An antibody Fv against a Malassezia ribosomal protein/NADH dehydrogenase domain-containing protein: substitutions at the interface

The target is a ribosomal protein/NADH dehydrogenase domain-containing protein from the yeast Malassezia, and the binder is an antibody Fv made of a heavy and a light variable domain. All structures and outcomes here are computed, not measured: a model's judgement of each interface, rather than an assay, decides how a substitution fares.

Target sequence: MARGARHAATVRAAIAALQADAPAHHMPALTQLVFHVPHKLDNPRLWDLMRRQLPKVVYANPQVDVQVAPTQPNEATSVRVHFANMPERTIVLGDKPASEILRELRTMGRFAHEQR

Starting design, heavy and light chains: VH: QVQLQESGPGLVKPSQTLSLTCTVSGGSDDFGVFFLSWIRQPPGKGLEWIGVILGFRFTVYSPSLKSRVSISWDTSKNQFSLKLSSVTPADTAVYYCARDNDDTPGMTFAYWGQGTMVTVSS VL: QSALTQPPSVSGTPGQSVTISCAGANNGSDDDGPASWYQQLPGTAPKLMIYKEDERPSGIPDRFSGSKSGNTASLTISGLQAEDEADYYCASEGWFFNLVFGTGTKLTVL

Here is the predicted structure of the unmutated complex.
């Protein structure tokens, strides 16, 4: 198999996958994500979340504002999640894989949608 | 294997908005998972970082330019844009786009475009 | 906000070792971002030589080495060669993914 041909197709395949998956990540009540992060991005889970999972949410939800704020010295890395129709929620990253963080977010998004 | 190409007008008049694009090709994980920065270099002077984008809308800008700069990604064309408003002759520079890679992630620029010269003059 | 301080120029002869310093102001307890170094040959885009203080990307010769002590980073080029004549820039990550370049150093190989 030609390895060079796979590299040339990968960007378009990734965009097509985002388009195909967008309905599953649609969260119309979601308004803002605020990432509370350390100065250095040397946390592998944060890197995976921002590089591989966040694009799924942002692509499916053009209305969502994404911001970054510093952690306090003893504060855990977290994502503060804002919805139009319910109080904000916080997801602490801890040892969770990035896919679990995305799943928690989607569960909150489905709950917020159903509350209307 | 990753290639970056800047494009845009070479001449912009004072008070106008400078608008540049960066086209990224190659690589296996390029769908907005890398840090893409704009960097400029006035003739005969040093490098100045302008700002970064990750994903579709996560951006951080240099404090000195924050009020005038915006960086965005057009997913339909896989192009990154720099807009710098209210330009003056002090904004004359070579403009580069640059990005990280999986082996050197973050605010380290493993790949650079060739640069494009923008002159701000009446 | 201000650029990291580098000497304006350094020089050496082929085979010598030279060291370029990069000093920044301490802006707080969390401002020690990793240092990186870039080589810029005349008329070309910069090239990443060192990241994370002392790591070399693939393809960079081991005669290029980096270190950091306190708020001062250093690039050392051992076994100096004529093709090393270039401008060199350090960079350091600041708060919130901000990046600051150094003032630049012209290396002349005599």
């Amino acid at each position: 198999m030609a390895r060079g041909a796979r590299h040339a197709a990968t960007v378009r395949a990734a965009i097509a996958a985002l388009q195909a998956d967008a309905p599953a990540h649609h969260m119309p009540a979601l308004t803002q994500l605020v990432f509370h992060v350390p100065h250095k991005l040397d946390n592998p889970r944060l890197w995976d979340l921002m590089r591989r999972q966040l694009p799924k949410v942002v692509y499916a939800n053009p209305q969502v504002d994404v911001q970054v704020a510093p952690t306090q010295p003893n504060e855990a890395t977290s994502v503060r999640v804002h919805f139009a129709n319910m109080p904000e929620r916080t997801i602490v990253l801890g040892d969770k894989p990035a896919s679990e963080i995305l799943r928690e977010l989607r569960t909150m998004g489905r709950f917020a949608h159903e509350q209307r | 294997q990753v290639q970056l190409q800047e494009s845009g007008p070479g001449l912009v008049k004072p008070s106008q908005t400078l608008s540049l694009t960066c086209t990224v090709s190659g690589g296996s994980d390029d769908f907005g998972v890398f840090f893409l920065s704009w960097i400029r270099q006035p003739p005969g002077k040093g490098l100045e970082w302008i700002g970064v984008i990750l994903g579709f809308r996560f951006t951080v800008y240099s404090p000195s330019l924050k009020s005038r700069v915006s960086i965005s990604w057009d997913t339909s064309k896989n192009q990154f844009s720099l807009k710098l408003s209210s330009v003056t002759p002090a904004d004359t520079a070579v403009y580069y786009c640059a990005r990280d890679n999986d082996d050197t992630p973050g605010m380290t620029f493993a790949y650079w475009g060739q640069g494009t010269m923008v002159t701000v003059s009446s | 906000q201000s650029a990291l301080t580098q000497p304006p120029s350094v020089s050496g002869t082929p085979g010598q070792s030279v060291t370029i310093s990069c000093a920044g102001a301490n802006n707080g307890s969390d401002d020690d971002g990793p240092a990186s170094w870039y080589q810029q040959l005349p008329g070309t885009a910069p090239k990443l030589m060192i990241y994370k203080e002392d790591e070399r990307p693939s393809g960079i010769p081991d005669r290029f080495s980096g270190s950091k002590s306190g708020n001062t980073a250093s690039l050392t080029i051992s076994g100096l060669q004529a093709e090393d004549e270039a401008d060199y820039y350090c960079a350091s990550e600041g708060w919130f993914f901000n990046l600051v370049f150094g003032t630049g150093t012209k290396l002349t190989v005599l």

Binder residues carry the prefix H: or L: and are numbered sequentially along each chain; residues without a prefix belong to the target.

In the starting model, the heavy chain covers two target helices and the light chain leans on a neighbouring strand and loop. H:F31 and H:F56 sit over the helix residue L18, and H:F56 also reaches P55, V58 and Y59. H:F35 lies against W47, while H:L54 and H:F58 meet M50. The side chain of H:R57 hydrogen-bonds to the target backbone at N61 and V64. The acids H:D100 and H:D102 form salt bridges with R51. On the light chain, L:W95, L:F96 and L:F97 cover H39, the strand V68 to P70, and the pair V37 and L41. The surface is thus largely greasy, with a basic patch at R51 and R52. Each trial below is compared with the template, meaning the best design so far.

Trial 1. The substitutions are H:V33G + H:F34T, neighbours in CDR-H1, and together they are predicted to be advantageous. In the template, H:V33 lies against target R51 and its backbone hydrogen-bonds to that residue; H:F34 only grazes R51. Glycine gives up the side-chain contact but keeps the hydrogen bond, as might be expected of a bond made by the backbone. H:T34 still only grazes R51. Elsewhere, H:R57 gains a hydrogen bond to the backbone of P62, and L:F97 reaches M50. The two effects cannot be separated, and both substitutions enter the template.

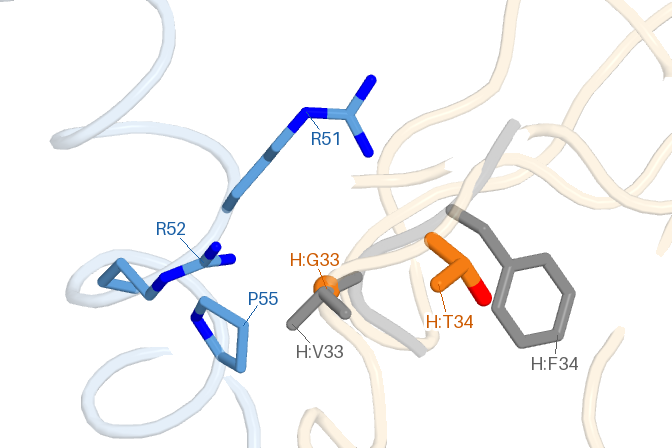
H:V33G and H:F34T near target residues R51, R52 and P55, with the old side chains in gray, the new ones in orange and the target's residues in blue. Here and below, any dashes link polar atoms that lie close in one sampled model; only those that persist from model to model count as bonds in the text.

Trial 2. H:F58S in CDR-H2 is paired with H:G106A in CDR-H3, and predicted binding is weaker. H:F58 covers target M50, V66 and V68; serine keeps only V66. H:A106 still brushes W47 but no longer R51. The modelled pose shifts: L:W95 exchanges P70 for L41 and a backbone hydrogen bond with H39, while L:F97 loses W47 and M50. A likely reason is that small, polar serine cannot fill the greasy site that phenylalanine occupies, though H:G106A may contribute. The template stays as it was.

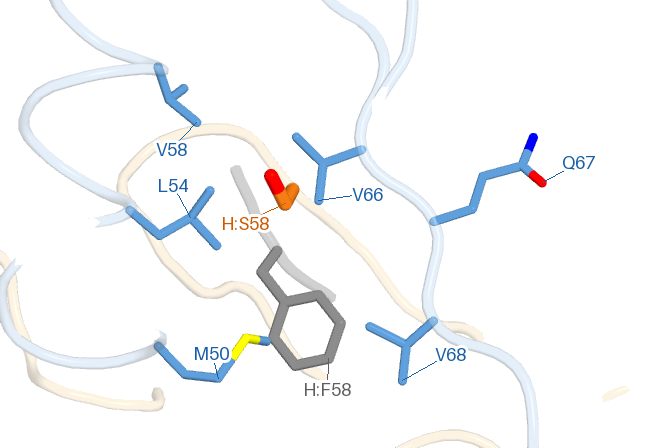
H:F58S near target residues M50, L54, V58, V66, Q67 and V68.

Trial 3. The next pair is H:F58M, at the same CDR-H2 position, and L:D32N in CDR-L1. Predicted binding is essentially unchanged. Methionine meets the same target residues as phenylalanine did, M50, V66 and V68. L:D32 only brushes H39, and asparagine makes no lasting contact. H:R57 moves onto V58 but loses its hydrogen bond to the backbone of P62. Long, nonpolar methionine probably replaces the aromatic ring adequately in this template. With no gain predicted, neither substitution is carried forward.

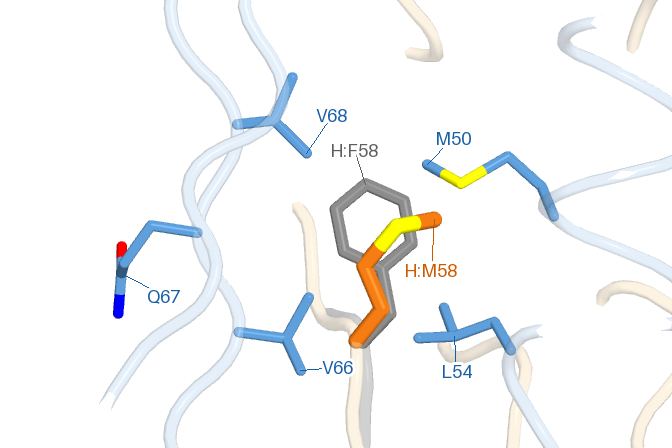
H:F58M near target residues M50, L54, V66, Q67 and V68.

Trial 4. H:L54F in CDR-H2 and H:G106S in CDR-H3 are made together, and the pair is expected to be a stronger binder. The direct contacts do not show why: H:L54 rests firmly on target M50, whereas H:F54 touches it only lightly, and H:S106 grazes W47 much as glycine did. The changes nearby are mixed. H:R57 now lies against V58 and H:F58 reaches F35 and V58, but L:F97 loses W47 and M50. The improved packing of H:F58 may outweigh those losses, but which substitution brings it about is unresolved. Both are kept in the template.

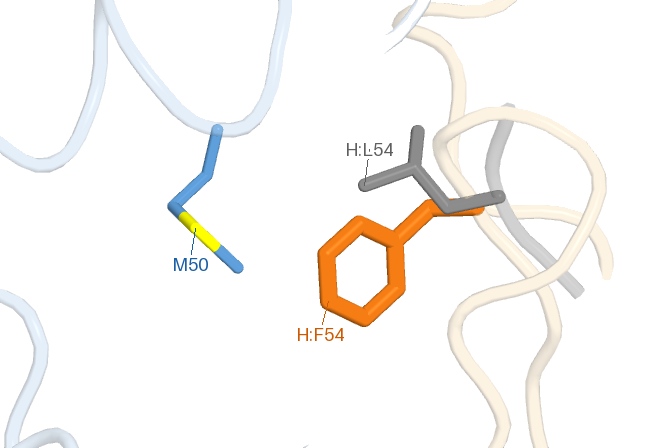
H:L54F near target residue M50.

Trial 5. One aromatic residue is replaced on each chain, H:F56L in CDR-H2 and L:W95E in CDR-L3, and the result is predicted to be damaging. H:F56 spans target L18, P55 and Y59, but leucine holds only P55. L:W95 covers H39 and P70, but glutamate merely skims H39. H:F31 picks up V11, while H:R57 comes away from P62. The loss of broad aromatic surface on both chains probably matters, though the share owed to each is unknown. The template is unchanged.

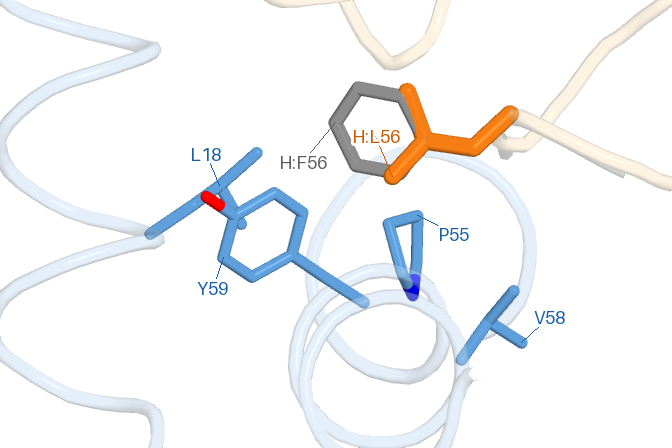
H:F56L near target residues L18, P55, V58 and Y59.

Trial 6. H:F31L + H:G33D alters CDR-H1 at two positions, and predicted binding is greatly reduced. In the template, H:F31 sits against target A14, I15 and L18, and the backbone of H:G33 hydrogen-bonds to R51. For the variant, the model settles on no reliable placement, so the fate of those contacts cannot be read. Leucine is smaller than phenylalanine and aspartate brings a charge, but nothing here shows which change does the harm. Neither is kept.

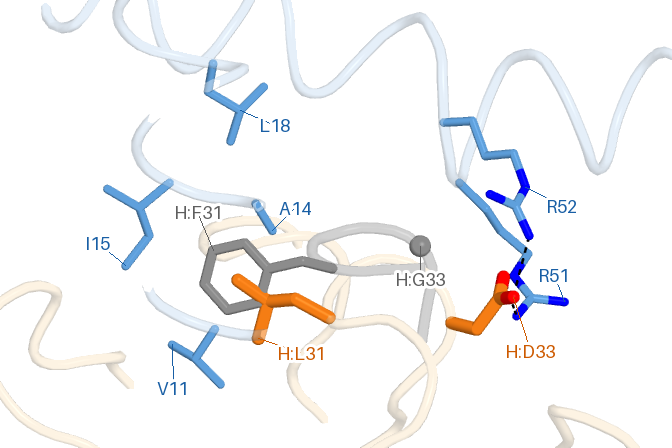
H:F31L and H:G33D near target residues V11, A14, I15, L18, R51 and R52.

Trial 7. L:G33Y, a lone substitution in CDR-L1, is expected to be a weaker binder. Glycine only grazes target K40, whereas the tyrosine side chain hydrogen-bonds to the backbone of H39 and also lies against that residue. Other contacts move in response: H:F31 gains V11 but loses L18, and L:F96 comes away from H39. The likeliest reading is that the much bulkier tyrosine disturbs its surroundings by more than its new contacts repay. The template keeps glycine.

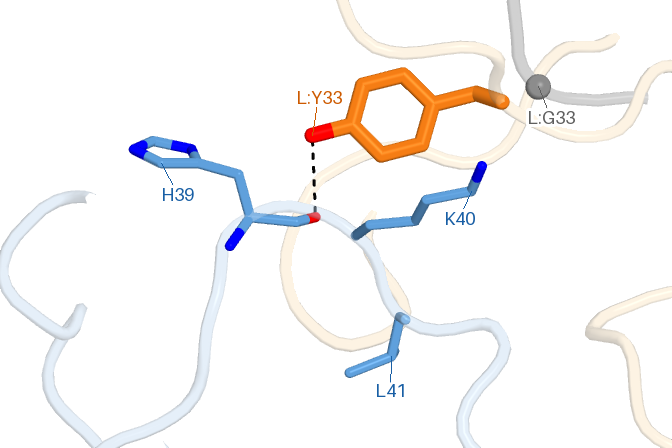
L:G33Y near target residues H39, K40 and L41.

Trial 8. H:M107L, a single substitution in CDR-H3, is predicted to be strongly advantageous. H:M107 makes no lasting contact with the target, and leucine only brushes W47. The larger changes lie elsewhere: H:F31 reaches V11, H:F35 reaches M50 and H:F54 reaches F35. In exchange, H:D30 loses a salt bridge with R52, and H:R57 loses both its packing on P62 and its hydrogen bond to that residue's backbone. Leucine may favor a better arrangement of the heavy-chain aromatics, but its own faint contact does not explain so large an effect. Leucine joins the template.

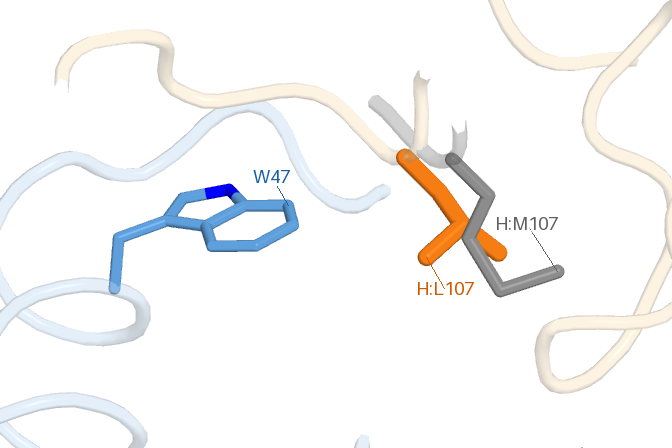
H:M107L near target residue W47.

Trial 9. H:F31S + H:G32F in effect moves the phenylalanine one place along CDR-H1. The pair is predicted to be severely damaging. H:F31 lies against target V11, A14, I15 and L18; H:S31 only skims V11, while H:F32 takes over A14, I15 and L18 and adds P55. The pose shifts even so, and H:F35 loses M50 while H:F54 loses F35. New hydrogen bonds, from the backbone of H:D102 to R52 and from the side chain of L:W95 to the backbone of V37, do not compensate. It appears that an aromatic ring on this helix is not enough if it comes from the neighbouring position. The template is retained.

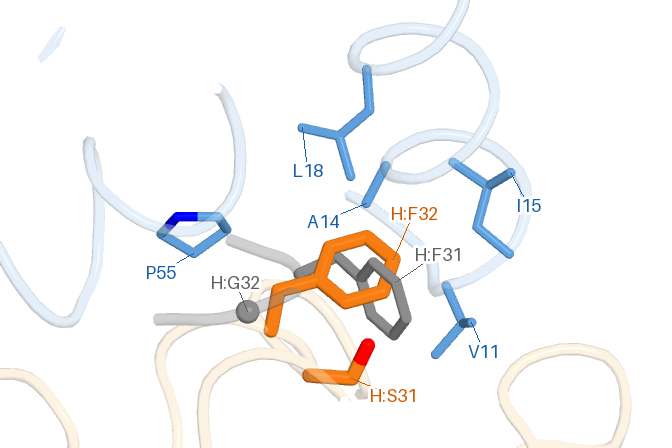
H:G32F and H:F31S near target residues V11, A14, I15, L18 and P55.

Trial 10. The substitutions H:R57K, in CDR-H2, and L:F96Y, in CDR-L3, each keep much of the original character, yet predicted binding is far weaker. H:R57 hydrogen-bonds to the target backbone at V58, N61 and V64; lysine does so only at P62 and V64. L:Y96 covers V68, A69 and P70 just as phenylalanine did. H:D30 regains its salt bridge with R52, but H:F35 loses M50 and H:F54 loses F35. Lysine has fewer hydrogen-bonding groups than arginine, which may contribute, although the added hydroxyl of tyrosine cannot be excluded. Neither is adopted.

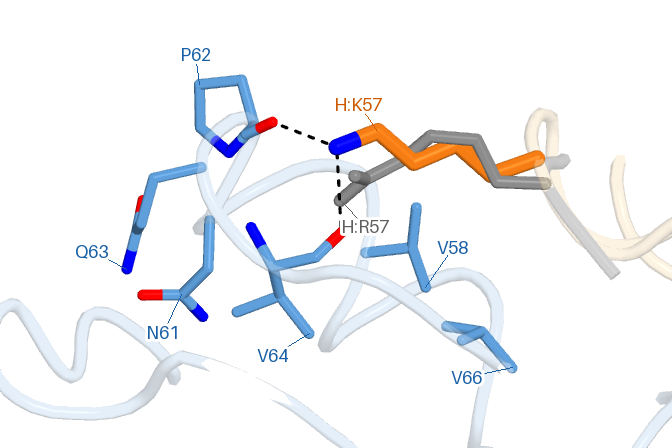
H:R57K near target residues V58, N61, P62, Q63, V64 and V66.

Trial 11. H:S28D in CDR-H1 accompanies H:D100T in CDR-H3, and the pair is expected to be a much weaker binder. H:S28 and its replacement both make only glancing contact with the target's N-terminal region. H:D100, however, holds a salt bridge with R51, and threonine makes no lasting contact. The pose shifts, and H:D103 forms salt bridges with R51 and R52. Even so, removing the negative charge at H:100 is a plausible cause, since threonine cannot pair with arginine in that way. The pairing leaves some doubt, and the template stands.

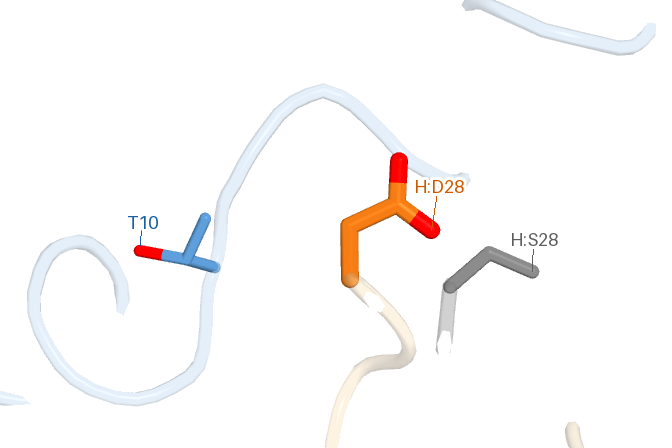
H:S28D near target residue T10, with the old binder laid onto the new pose.

Trial 12. H:V60F enlarges a CDR-H2 residue while H:L107M restores methionine in CDR-H3. Predicted binding is greatly reduced. H:F60 settles against target V68, which valine only grazed, whereas H:M107 loses the light touch on W47. H:R57 trades V66 for P62, H:F35 loses M50 and H:F54 loses F35. The return of methionine may well be responsible, given the single substitution in trial 8, but a bulky ring at H:60 could also do harm. The template keeps valine and leucine.

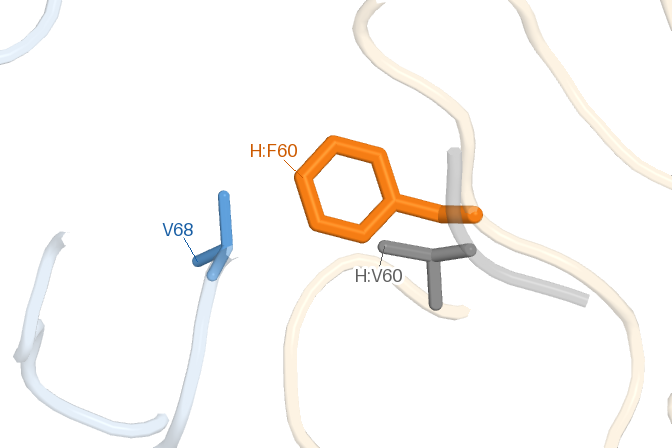
H:V60F near target residue V68.

Trial 13. H:F56I in CDR-H2 is combined with H:N101G in CDR-H3, and the combination is predicted to be severely damaging. H:F56 covers target L18, P55 and Y59; isoleucine keeps P55 and gains V58 but leaves L18 and Y59. H:N101 only grazes R51, and glycine has no lasting contact. As with leucine in trial 5, the smaller aliphatic side chain probably covers too little of this site, though here too a second substitution is present. Nothing is carried forward.

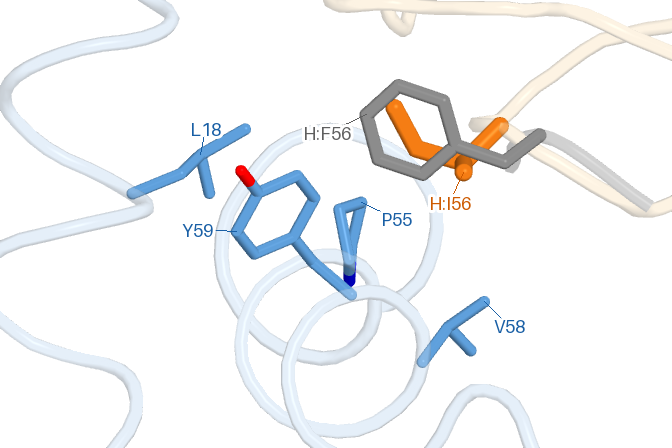
H:F56I near target residues L18, P55, V58 and Y59.

Trial 14. H:F58L stands alone, and it is expected to be a far weaker binder. In this template H:F58 is deeply engaged, touching target L33, F35, L54, V58, Q67 and V68. Leucine keeps L54 and gains V66, but gives up the rest. Around it, H:F35 loses M50 and H:F54 loses F35. Leucine is nonpolar but smaller than phenylalanine, and it probably leaves much of this site uncovered. Phenylalanine remains in the template.

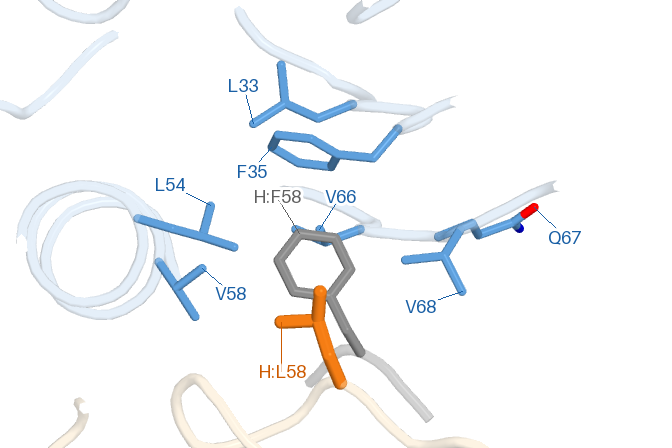
H:F58L near target residues L33, F35, L54, V58, V66, Q67 and V68.

Trial 15. H:D30E + H:D102W changes acids in CDR-H1 and CDR-H3, and predicted binding is much weaker. H:D30 grazes target R52, while glutamate grazes V11 instead. H:W102 keeps the backbone hydrogen bond to R51 and lies against R52. Replacing an acid with a neutral tryptophan beside two arginines may be costly, but H:D30E could share the blame. The template keeps both aspartates.

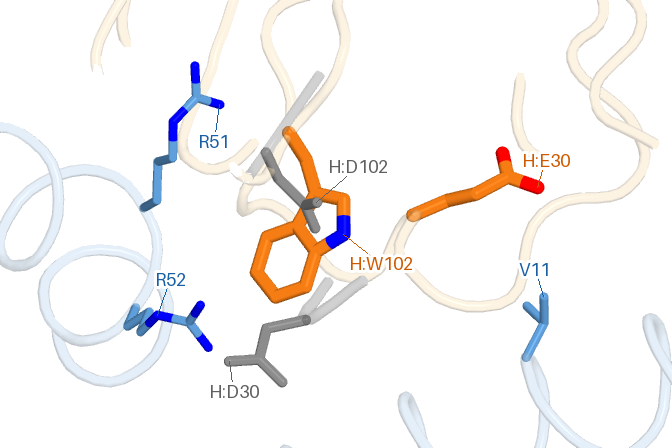
H:D102W and H:D30E near target residues V11, R51 and R52.

Trial 16. H:G27A in CDR-H1 and L:D31L in CDR-L1 are tried together, and they are predicted to be severely damaging. H:A27 gains a backbone hydrogen bond to target H7, where glycine only brushed A9 and T10. L:D31 lies against H39 and hydrogen-bonds to it through its backbone; leucine loses both contacts. H:D30 regains a salt bridge with R52, but H:F35 again loses M50 and H:F54 loses F35. The lost hold on H39 is a plausible cause, not an isolated one. Neither substitution is kept.

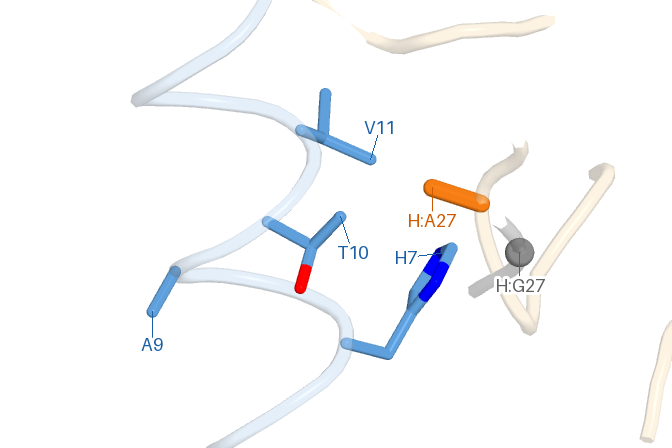
H:G27A near target residues H7, A9, T10 and V11.

The best design overall is therefore the template from trial 8, which carries H:V33G, H:F34T, H:L54F, H:G106S and H:M107L, and its predicted binding is far stronger than that of the starting design.

Final design, heavy and light chains: VH: QVQLQESGPGLVKPSQTLSLTCTVSGGSDDFGGTFLSWIRQPPGKGLEWIGVIFGFRFTVYSPSLKSRVSISWDTSKNQFSLKLSSVTPADTAVYYCARDNDDTPSLTFAYWGQGTMVTVSS VL: QSALTQPPSVSGTPGQSVTISCAGANNGSDDDGPASWYQQLPGTAPKLMIYKEDERPSGIPDRFSGSKSGNTASLTISGLQAEDEADYYCASEGWFFNLVFGTGTKLTVL

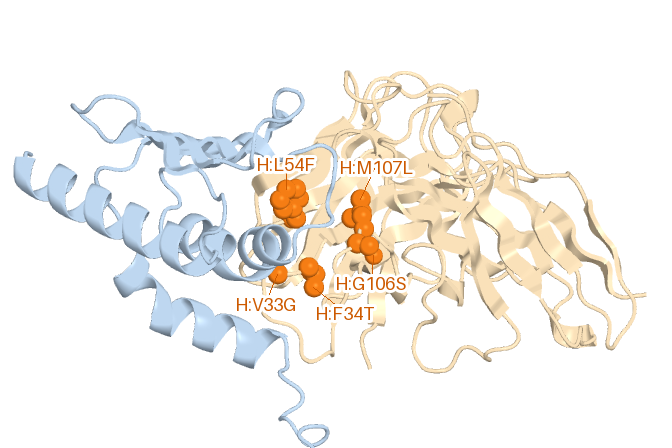
The whole final complex, with the target in pale blue, the binder in pale orange and the side chains that differ from the start as orange spheres.

What this target wants from a binder, so far as the predictions show, is a broad aromatic surface on the heavy chain with acids and hydrogen bonds placed around it. H:F58 is the clearest case: phenylalanine is favored, serine and leucine do worse, and methionine matched it only in an earlier template. H:F56 should probably stay aromatic, since leucine and isoleucine both fail, each with a partner. H:F31 belongs over the helix residues V11 to L18; its replacements fail too, again in company. Leucine at H:107 is well supported despite its faint contact.

For the basic patch, the predictions favor keeping H:D100 and H:D102 near R51 and glycine at H:33, where the backbone makes the bond. Arginine at H:57 appears preferable to lysine for reaching the target backbone. On the light chain, glycine at L:33 is favored over tyrosine, while L:W95 and L:D31 are best left in place, with less certainty.

What to avoid is trimming the aromatics, removing acids near R51, or trusting a new contact by itself: several weaker variants gain contacts while H:F35 comes away from M50 and H:F54 from F35.